# Substitutions in a minibinder against CmpD

The target is the bicarbonate transport ATP-binding protein CmpD.

Target sequence: MVELELRNVSYQYEKDTFSVQELNWKLHRGEIHCWLGRSGSGKTTLLQLAAGLKQPTGGKVLHQDVPVEEPLSDIGFVFQDATLLQWKKVIDNILLPIQLKRKITEEDIAYAKALLEMLQIQHLFDRYPSTLSGGQKSRVAIARALVTRPTLLFCDEPFAALDLLTKEELQNELLYLNQSKNIAMLFVTHDVSEAAFLADQIGVMEKGAFIYRQQAPDWSNVNSHRRDTPLFRDYCMGIRQSLEETAHA

Starting binder sequence: MIHPTLQKYYEALNGKQKRLLRIGAKEDPEANDNFVSYATMYPKHPETMLPLIKEFLEYFEEQQKKKKQ

In silico complex, binder last:
């Protein structure tokens, strides 16, 4: 089932300046895809277009075969910064997407607590954001993005501010969530290892275009241990080479 | 400086509320940045945006009361 499709998507910031031009992409339910690129590649702009936060100046975006003309109401979005509201407790931050649409029920609260348990931070439900580590804030932001039970999750550089061990833990948790909830995920990053670990398909972006597309190896035999394999190292090297060729062209 | 996406809602605030927001954003820029980032993703309609802005203003008002005590 095609969850998200971009058809000839273009976006022009100003006259004669395109951030992205005539791009095509398909994301199926339960897949993790990544757009990988350097600063200025257009990856963040394209993610915002895909989520309906910006309207394309050419082409169209479809969510479950319906054109996206407004910000999607039933998707999850994780910002680079956790963007938690400091005056709200963890549980209240998580419930905010529901609160803005309707009254919160006991079932909603129970589900929010289940998400915290799945992310191994149930004990923090009554805390305020100022008492949390960066990794804990990121987990709260993920729970908030999932509270509406979306089939599609967007992530804008979700690991950029985290130390290595914390980012690897969060990557494992996202992989688990993708597999257990059959959620389509689309994230942008500049980090080859993040893309290689998480994504079933990678689009390498440069100057507003896809310059390279790569499907992941079959990780089913190693799953979360894929980082420790020669295949993973070779896969990352191939992706890095594609980026270096573009930089010198 | 008022974020363009929120401008029309901020223009509906009275002078006391606008001053409270300006001072609060200076004193707690992280709170302001988080609010703006989150709010720009969701609210397109006054009925969802105005209650959220009210909570935000109450936060700044409470912070200013704590400083004066």
């Amino acid at each position: 089932m095609v969850e998200l499709e971009l058809r000839n998507v273009s976006y022009q910031y100003e006259k004669d300046t395109f951030s992205v031009q005539e791009l095509n992409w398909k994301l199926h339910r339960g897949e993790i895809h990544c757009w990988l690129g350097r600063s200025g590649s257009g990856k963040t702009t394209l993610l915002q277009l895909a989520a309906g936060l910006k309207q394309p100046t050419g082409g169209k975006v479809l969510h479950q075969d319906v054109p996206v003309e407004e910000p999607l109401s039933d998707i999850g979005f994780v910002f680079q910064d956790a963007t938690l509201l400091q005056w709200k407790k963890v549980i209240d931050n998580i419930l905010l997407p529901i609160q803005l649409k309707r009254k919160i029920t006991e079932e909603d609260i129970a589900y929010a607590k289940a998400l915290l348990e799945m992310l191994q931070i149930q004990h923090l439900f009554d805390r305020y954001p100022s008492t949390l580590s960066g990794g804990q804030k990121s987990r709260v932001a993920i729970a908030r993005a999932l509270v509406t039970r979306p089939t599609l999750l967007f992530c804008d550089e979700p690991f950029a501010a985290l130390d290595l061990l914390t980012k690897e833990e969060l990557q494992n948790e996202l992989l688990y969530l993708n597999q257990s909830k059959n959620i389509a995920m689309l994230f942008v990053t500049h980090d080859v290892s993040e893309a290689a670990f998480l994504a079933d398909q990678i689009g390498v972006m440069e100057k507003g275009a896809f310059i390279y597309r790569q499907q992941a190896p079959d990780w089913s035999n190693v799953n979360s241990h894929r980082r420790d394999t020669p295949l993973f190292r070779d896969y990352c090297m191939g992706i890095r080479q594609s980026l270096e060729e573009t930089a010198h062209a | 400086m008022i974020h363009p996406t929120l401008q029309k809602y901020y223009e509906a605030l009275n002078g006391k509320q606008k001053r409270l927001l300006r001072i609060g954003a200076k004193e707690d820029p992280e709170a302001n940045d988080n609010f703006v980032s989150y709010a720009t993703m969701y609210p397109k309609h006054p009925e969802t945006m105005l209650p959220l802005i009210k909570e935000f203003l109450e936060y700044f008002e409470e912070q200013q009361k704590k400083k004066k005590q």

Nothing here was measured; all structures and effects on binding are computational predictions.

Trial 1. For binding to the target, Y38R+K44A is predicted to be detrimental. In binder helix 3, Y38 rests against target L96, L100 and R144. R38 hydrogen-bonds to target T83 but leaves L100 and places a positive charge near R144. In the binder loop, A44 reaches target L100, whereas K44 had no stable partner. Charge repulsion is a plausible cost, although neither substitution is tested alone. The starting sequence remains the working design.

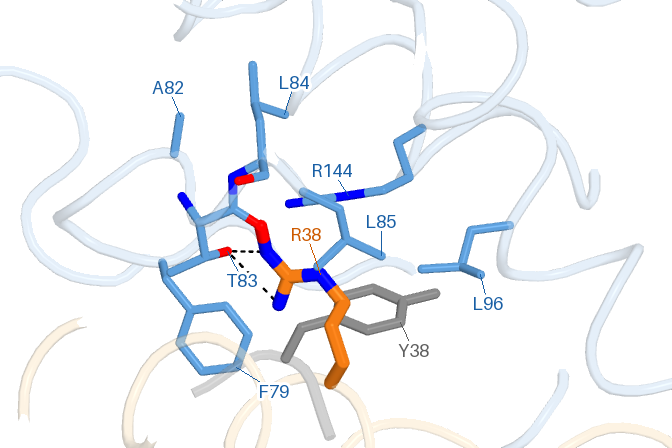
Y38R beside target T83, L96 and R144, with the old side chain in gray, the new one in orange and target residues in blue. Only one of the repeated predictions is pictured each time, with dashes for its possible hydrogen bonds; some don't hold up in repeat predictions, and the text doesn't count them.

Trial 2. With A31V+L52M, modelled binding suffers. Beforehand, A31 in helix 3 only grazes target Q86 and W87, and L52 in helix 4 lies against target L96. The variant cannot be placed reliably on the target, so no new contacts are available to explain the loss. Both substitutions are dropped.

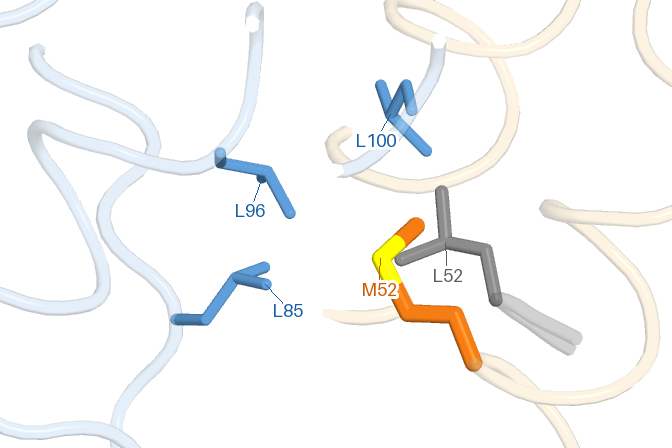
L52M with target L85, L96 and L100.

Trial 3. Following L21F, the complex shows improved predicted binding. Neither side chain at this helix 2 position makes lasting contact with the target. Elsewhere, binder N34 gains a hydrogen bond to the target T83 backbone, binder S37 meets target F79, and binder Y38 exchanges packing for a hydrogen bond with target R144. The effect is presumably indirect, perhaps through the larger ring adjusting how the binder helices sit. L21F enters the working design.

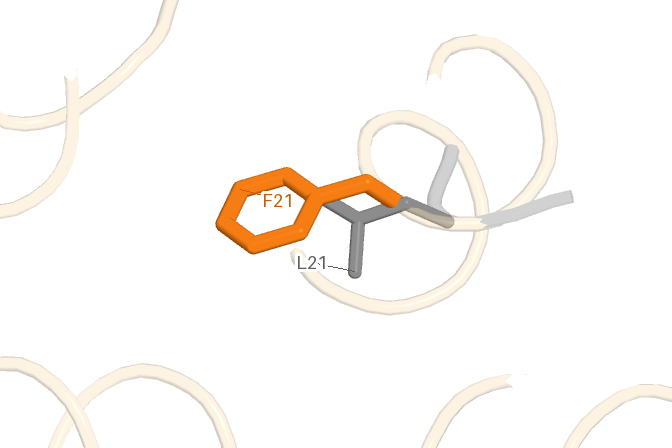
L21F, with no target residue near enough to be drawn.

Trial 4. Against the working design, T48R+F56Y likely wins on predicted binding. In helix 4, T48 touches target L100 and hydrogen-bonds to its backbone. The longer R48 instead bonds to the backbone of target Q99 and R102 and lies along L100, K101 and R102. Y56 keeps the contact that F56 made with target W87. Binder Y38 adds target L85 and replaces binder N34 in bonding to the target T83 backbone. Arginine may suit the exposed carbonyls where a target helix ends, but the gain belongs to the pair, and both are carried forward.

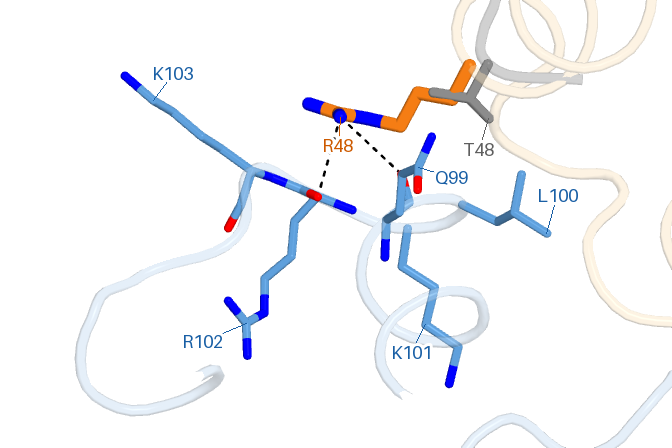
T48R with the target segment from Q99 to K103.

Trial 5. With Y59F in place, the binder appears to match the working design in computed binding. Either ring at this helix 4 position sits against target W87, which suggests that the hydroxyl contributes little. Y59 is retained.

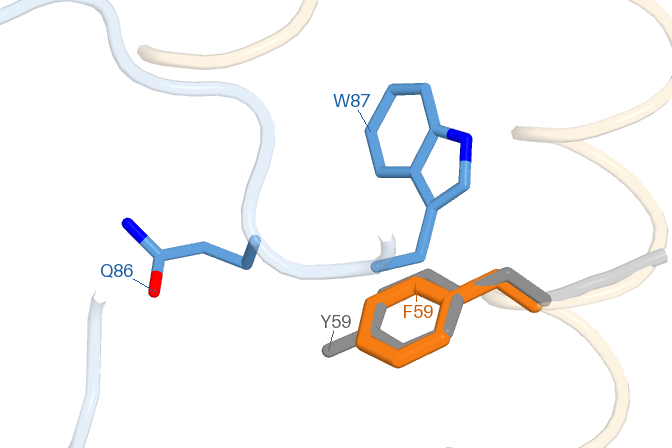
Y59F beside target Q86 and W87.

Trial 6. For binding to the target, Y38W is predicted to be neutral. Y38 hydrogen-bonds to target R144 and the T83 backbone while touching L85 and L96. W38 gives up those bonds and fits against target F79, L96, P97 and R144. Broader packing may offset the lost polar interactions, making either aromatic residue acceptable. The working design keeps Y38.

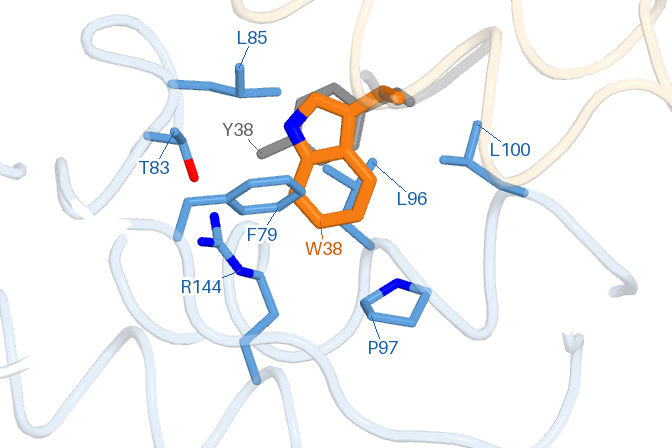
Y38W among target residues including F79, L96, P97 and R144.

Trial 7. With S37L, modelled binding improves. In helix 3, S37 touches target F79, whereas L37 spans both F79 and T83. Leucine probably covers the nonpolar surface of this target loop better than the small, polar serine, although binder T40 and M41 lose contact with target L53. S37L joins the working design.

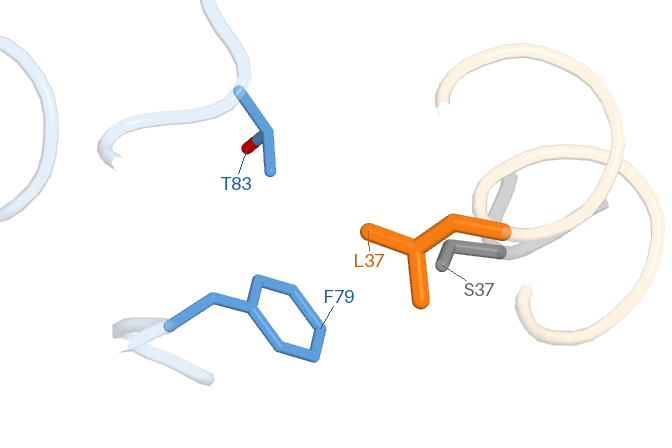
S37L next to target F79 and T83.

Trial 8. Following Y42F+L52Y, the complex shows impaired predicted binding. In the binder loop, F42 preserves the contacts of Y42 with target P97, L100 and K101. Y52 keeps the contacts of L52 with target L85 and L96 but trades K88 for Q99 and L100. Binder L37 loses target T83, and binder E30 approaches the like-charged target D81. The bulkier Y52 may shift the interface, though its effect cannot be separated from that of the missing hydroxyl at position 42. Neither substitution is kept.

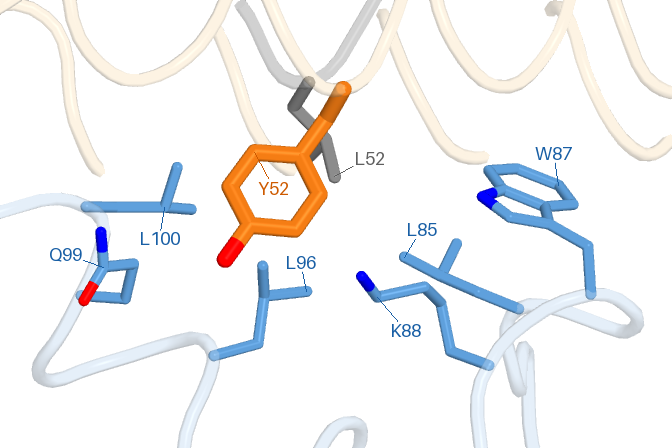
L52Y among target residues including L85, K88, L96 and L100.

Trial 9. Against the working design, H45W likely ties on predicted binding. Loop residue H45 touches only target K101. W45 extends to target S73 and L100 as well and hydrogen-bonds to the K101 backbone. The contacts do not explain why this larger footprint brings no advantage, and H45 stays.

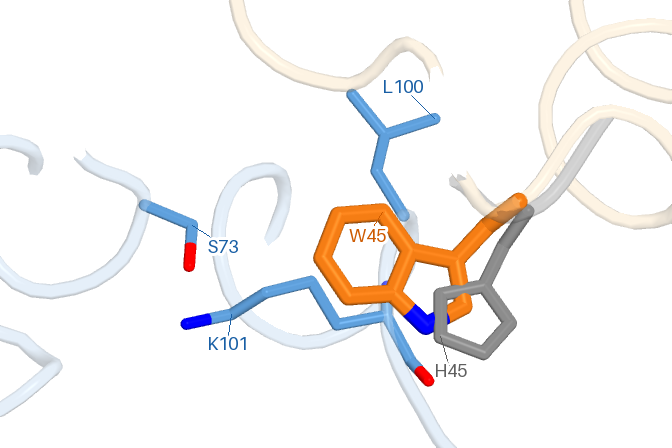
H45W with target S73, L100 and K101.

Trial 10. With Y42M in place, the binder is expected to underperform the working design. M42 reaches the same target residues as Y42, namely P97, L100 and K101, but binder M49 loses target L100. A flexible methionine may support this patch less well than a flat, rigid ring. Y42 is retained.

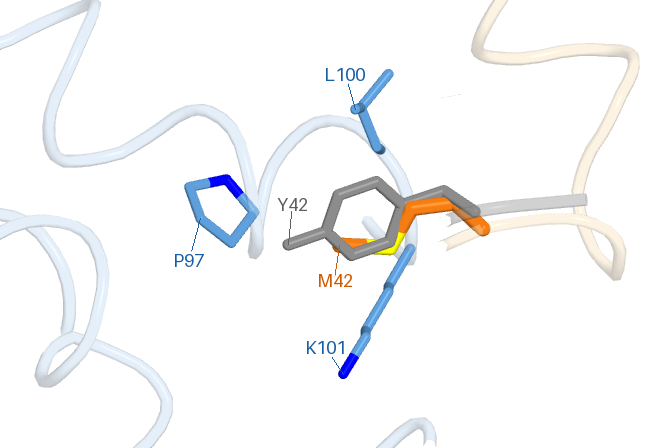
Y42M beside target P97, L100 and K101.

Trial 11. For binding to the target, R48L is computed to be neutral. L48 remains against target L100 and K101 but gives up contact with R102 and the backbone hydrogen bonds made by arginine. Those bonds therefore seem dispensable, or replaceable by nonpolar packing, which cautions against crediting them with the gain in trial 4. The working design keeps R48.

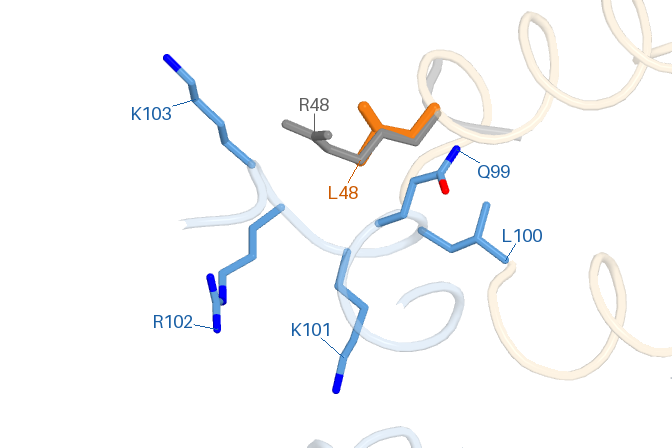
R48L alongside target Q99 through K103.

Trial 12. With F35R+Y42S, predicted binding suffers severely. F35 in helix 3 leans on target W87, whereas R35 finds no stable partner. S42 retains target L100 but no longer reaches P97 or K101. Binder L37, M41 and M49 also lose target T83, F79 and L100, respectively. Removing both rings probably strips packing from separate parts of the interface, though the share of each is unknown. The pair is discarded.

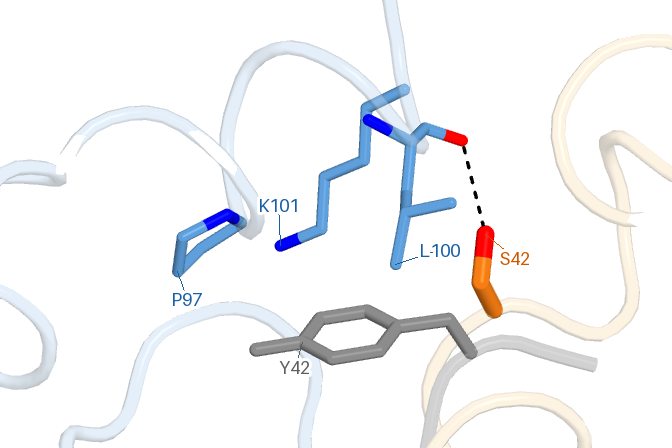
Y42S with target P97, L100 and K101.

Trial 13. Following P43F, the modelled complex shows impaired binding. Loop residue P43 has no persistent target contact, while F43 reaches target E70 and P71, and binder L37 separates from target T83. Proline restricts the backbone and may hold the loop in a shape worth more than the added contacts. P43 stays.

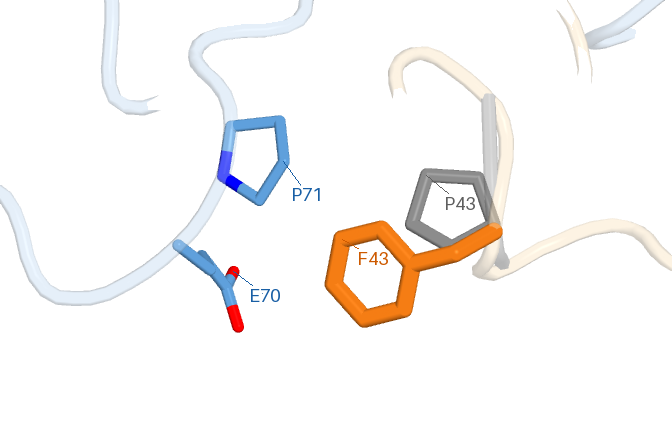
P43F next to target E70 and P71.

Trial 14. Against the working design, K44P likely loses on predicted binding, and by a wide margin. K44 now forms a salt bridge with target E70, which P44 exchanges for contact with target L100. Binder Y38 and M49 both lose target L100, although binder H45 gains a backbone hydrogen bond to it. The lost charge pair and the constraint that proline imposes on the loop may both contribute. K44 is retained.

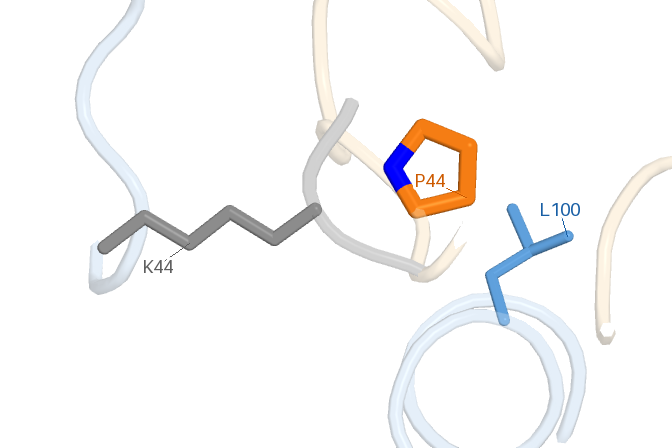
K44P near target L100, with the old binder superimposed on the new pose.

Trial 15. With N34Q+K44P in place, the binder is predicted to fall far short of the working design. In helix 3, Q34 keeps the contact of N34 with target T83 and adds L85, while P44 again forfeits the salt bridge to target E70. Because K44P alone causes a large loss, it probably accounts for this one. N34Q does not rescue it, and neither is kept.

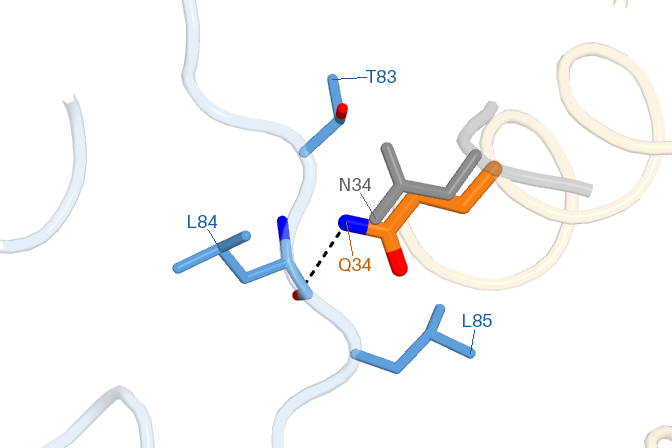
N34Q with target T83, L84 and L85.

Trial 16. For binding to the target, M41W is expected to be detrimental. M41 in helix 3 touches target F79, and W41 additionally reaches target L53, I75 and F77. These added nonpolar contacts do not account for the loss; the rigid indole may simply fit less comfortably than a slender, flexible chain. M41 stays.

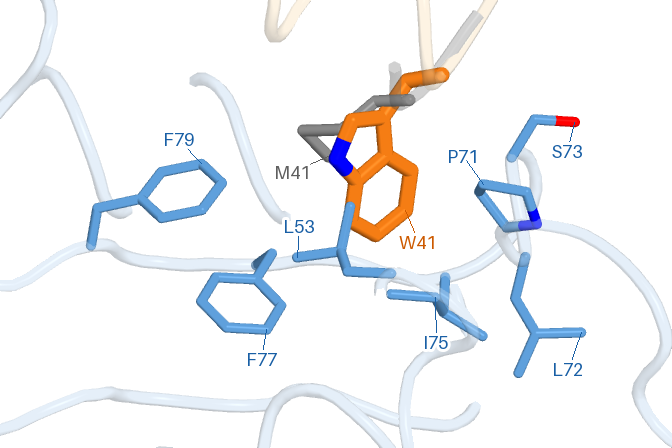
M41W among target residues including L53, I75, F77 and F79.

Trial 17. With Y56V, computed binding suffers sharply. V56 still touches target W87, but binder Y38 loses its hydrogen bond to the target T83 backbone, and binder H45 and M49 lose target K101 and L100, respectively. A small, beta-branched side chain probably covers the tryptophan less well than an aromatic ring and may also suit helix 4 poorly. Y56 is retained.

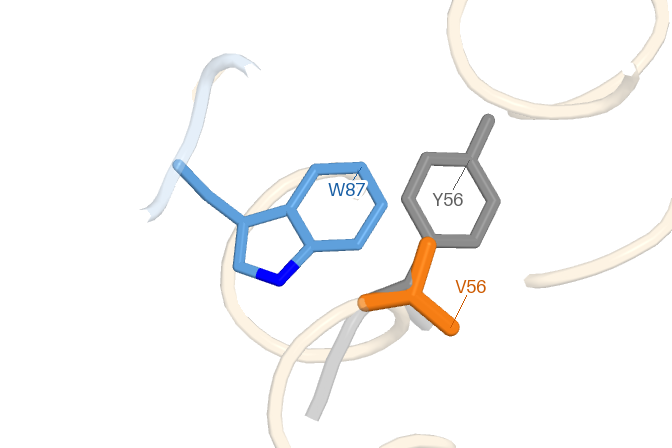
Y56V beside target W87.

The best design in the series carries L21F+S37L+T48R+F56Y. It ranks far above the starting binder in predicted binding, and its interface is modelled with confidence.

Final binder sequence: MIHPTLQKYYEALNGKQKRLFRIGAKEDPEANDNFVLYATMYPKHPERMLPLIKEYLEYFEEQQKKKKQ

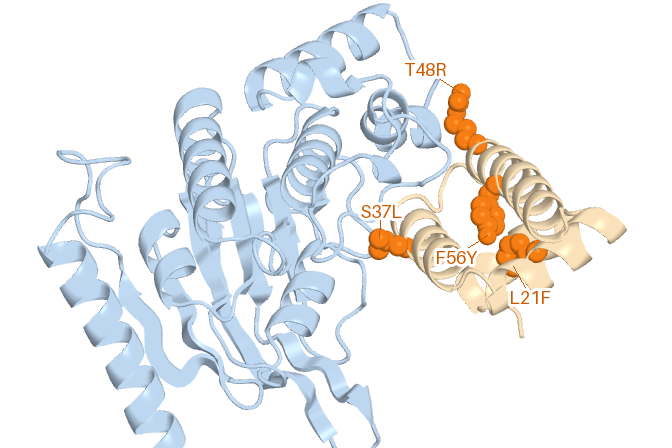
The whole final complex, with the target in pale blue, the binder in pale orange and the side chains that differ from the start as orange spheres.

The predictions favor a largely nonpolar binder face supported by a few polar interactions. In helix 3, they favor leucine at 37 over target F79 and T83, methionine at 41 against target F79, and tyrosine or tryptophan at 38 near target L96 and R144. Target W87 is met by aromatic residues at binder positions 35, 56 and 59, with tyrosine strongly preferred to valine at 56 and the hydroxyl optional at 59.

The target stretch from L96 to R102 is covered by binder Y42, M49 and L52, together with histidine or tryptophan at 45 and arginine or leucine at 48. Binder K44 and E55 supply opposite charges for target E70 and K88, respectively. Away from the interface, phenylalanine is preferred to leucine at binder position 21.

The predictions disfavor proline at 44, phenylalanine in place of P43, methionine in place of Y42 and tryptophan at 41. Arginine at 35 or 38, serine at 42, and methionine or tyrosine at 52 also warrant caution, although they appear only in paired substitutions. Reaching more target residues is not sufficient, since the larger side chains tried at 41, 43 and 45 all do so without improving predicted binding.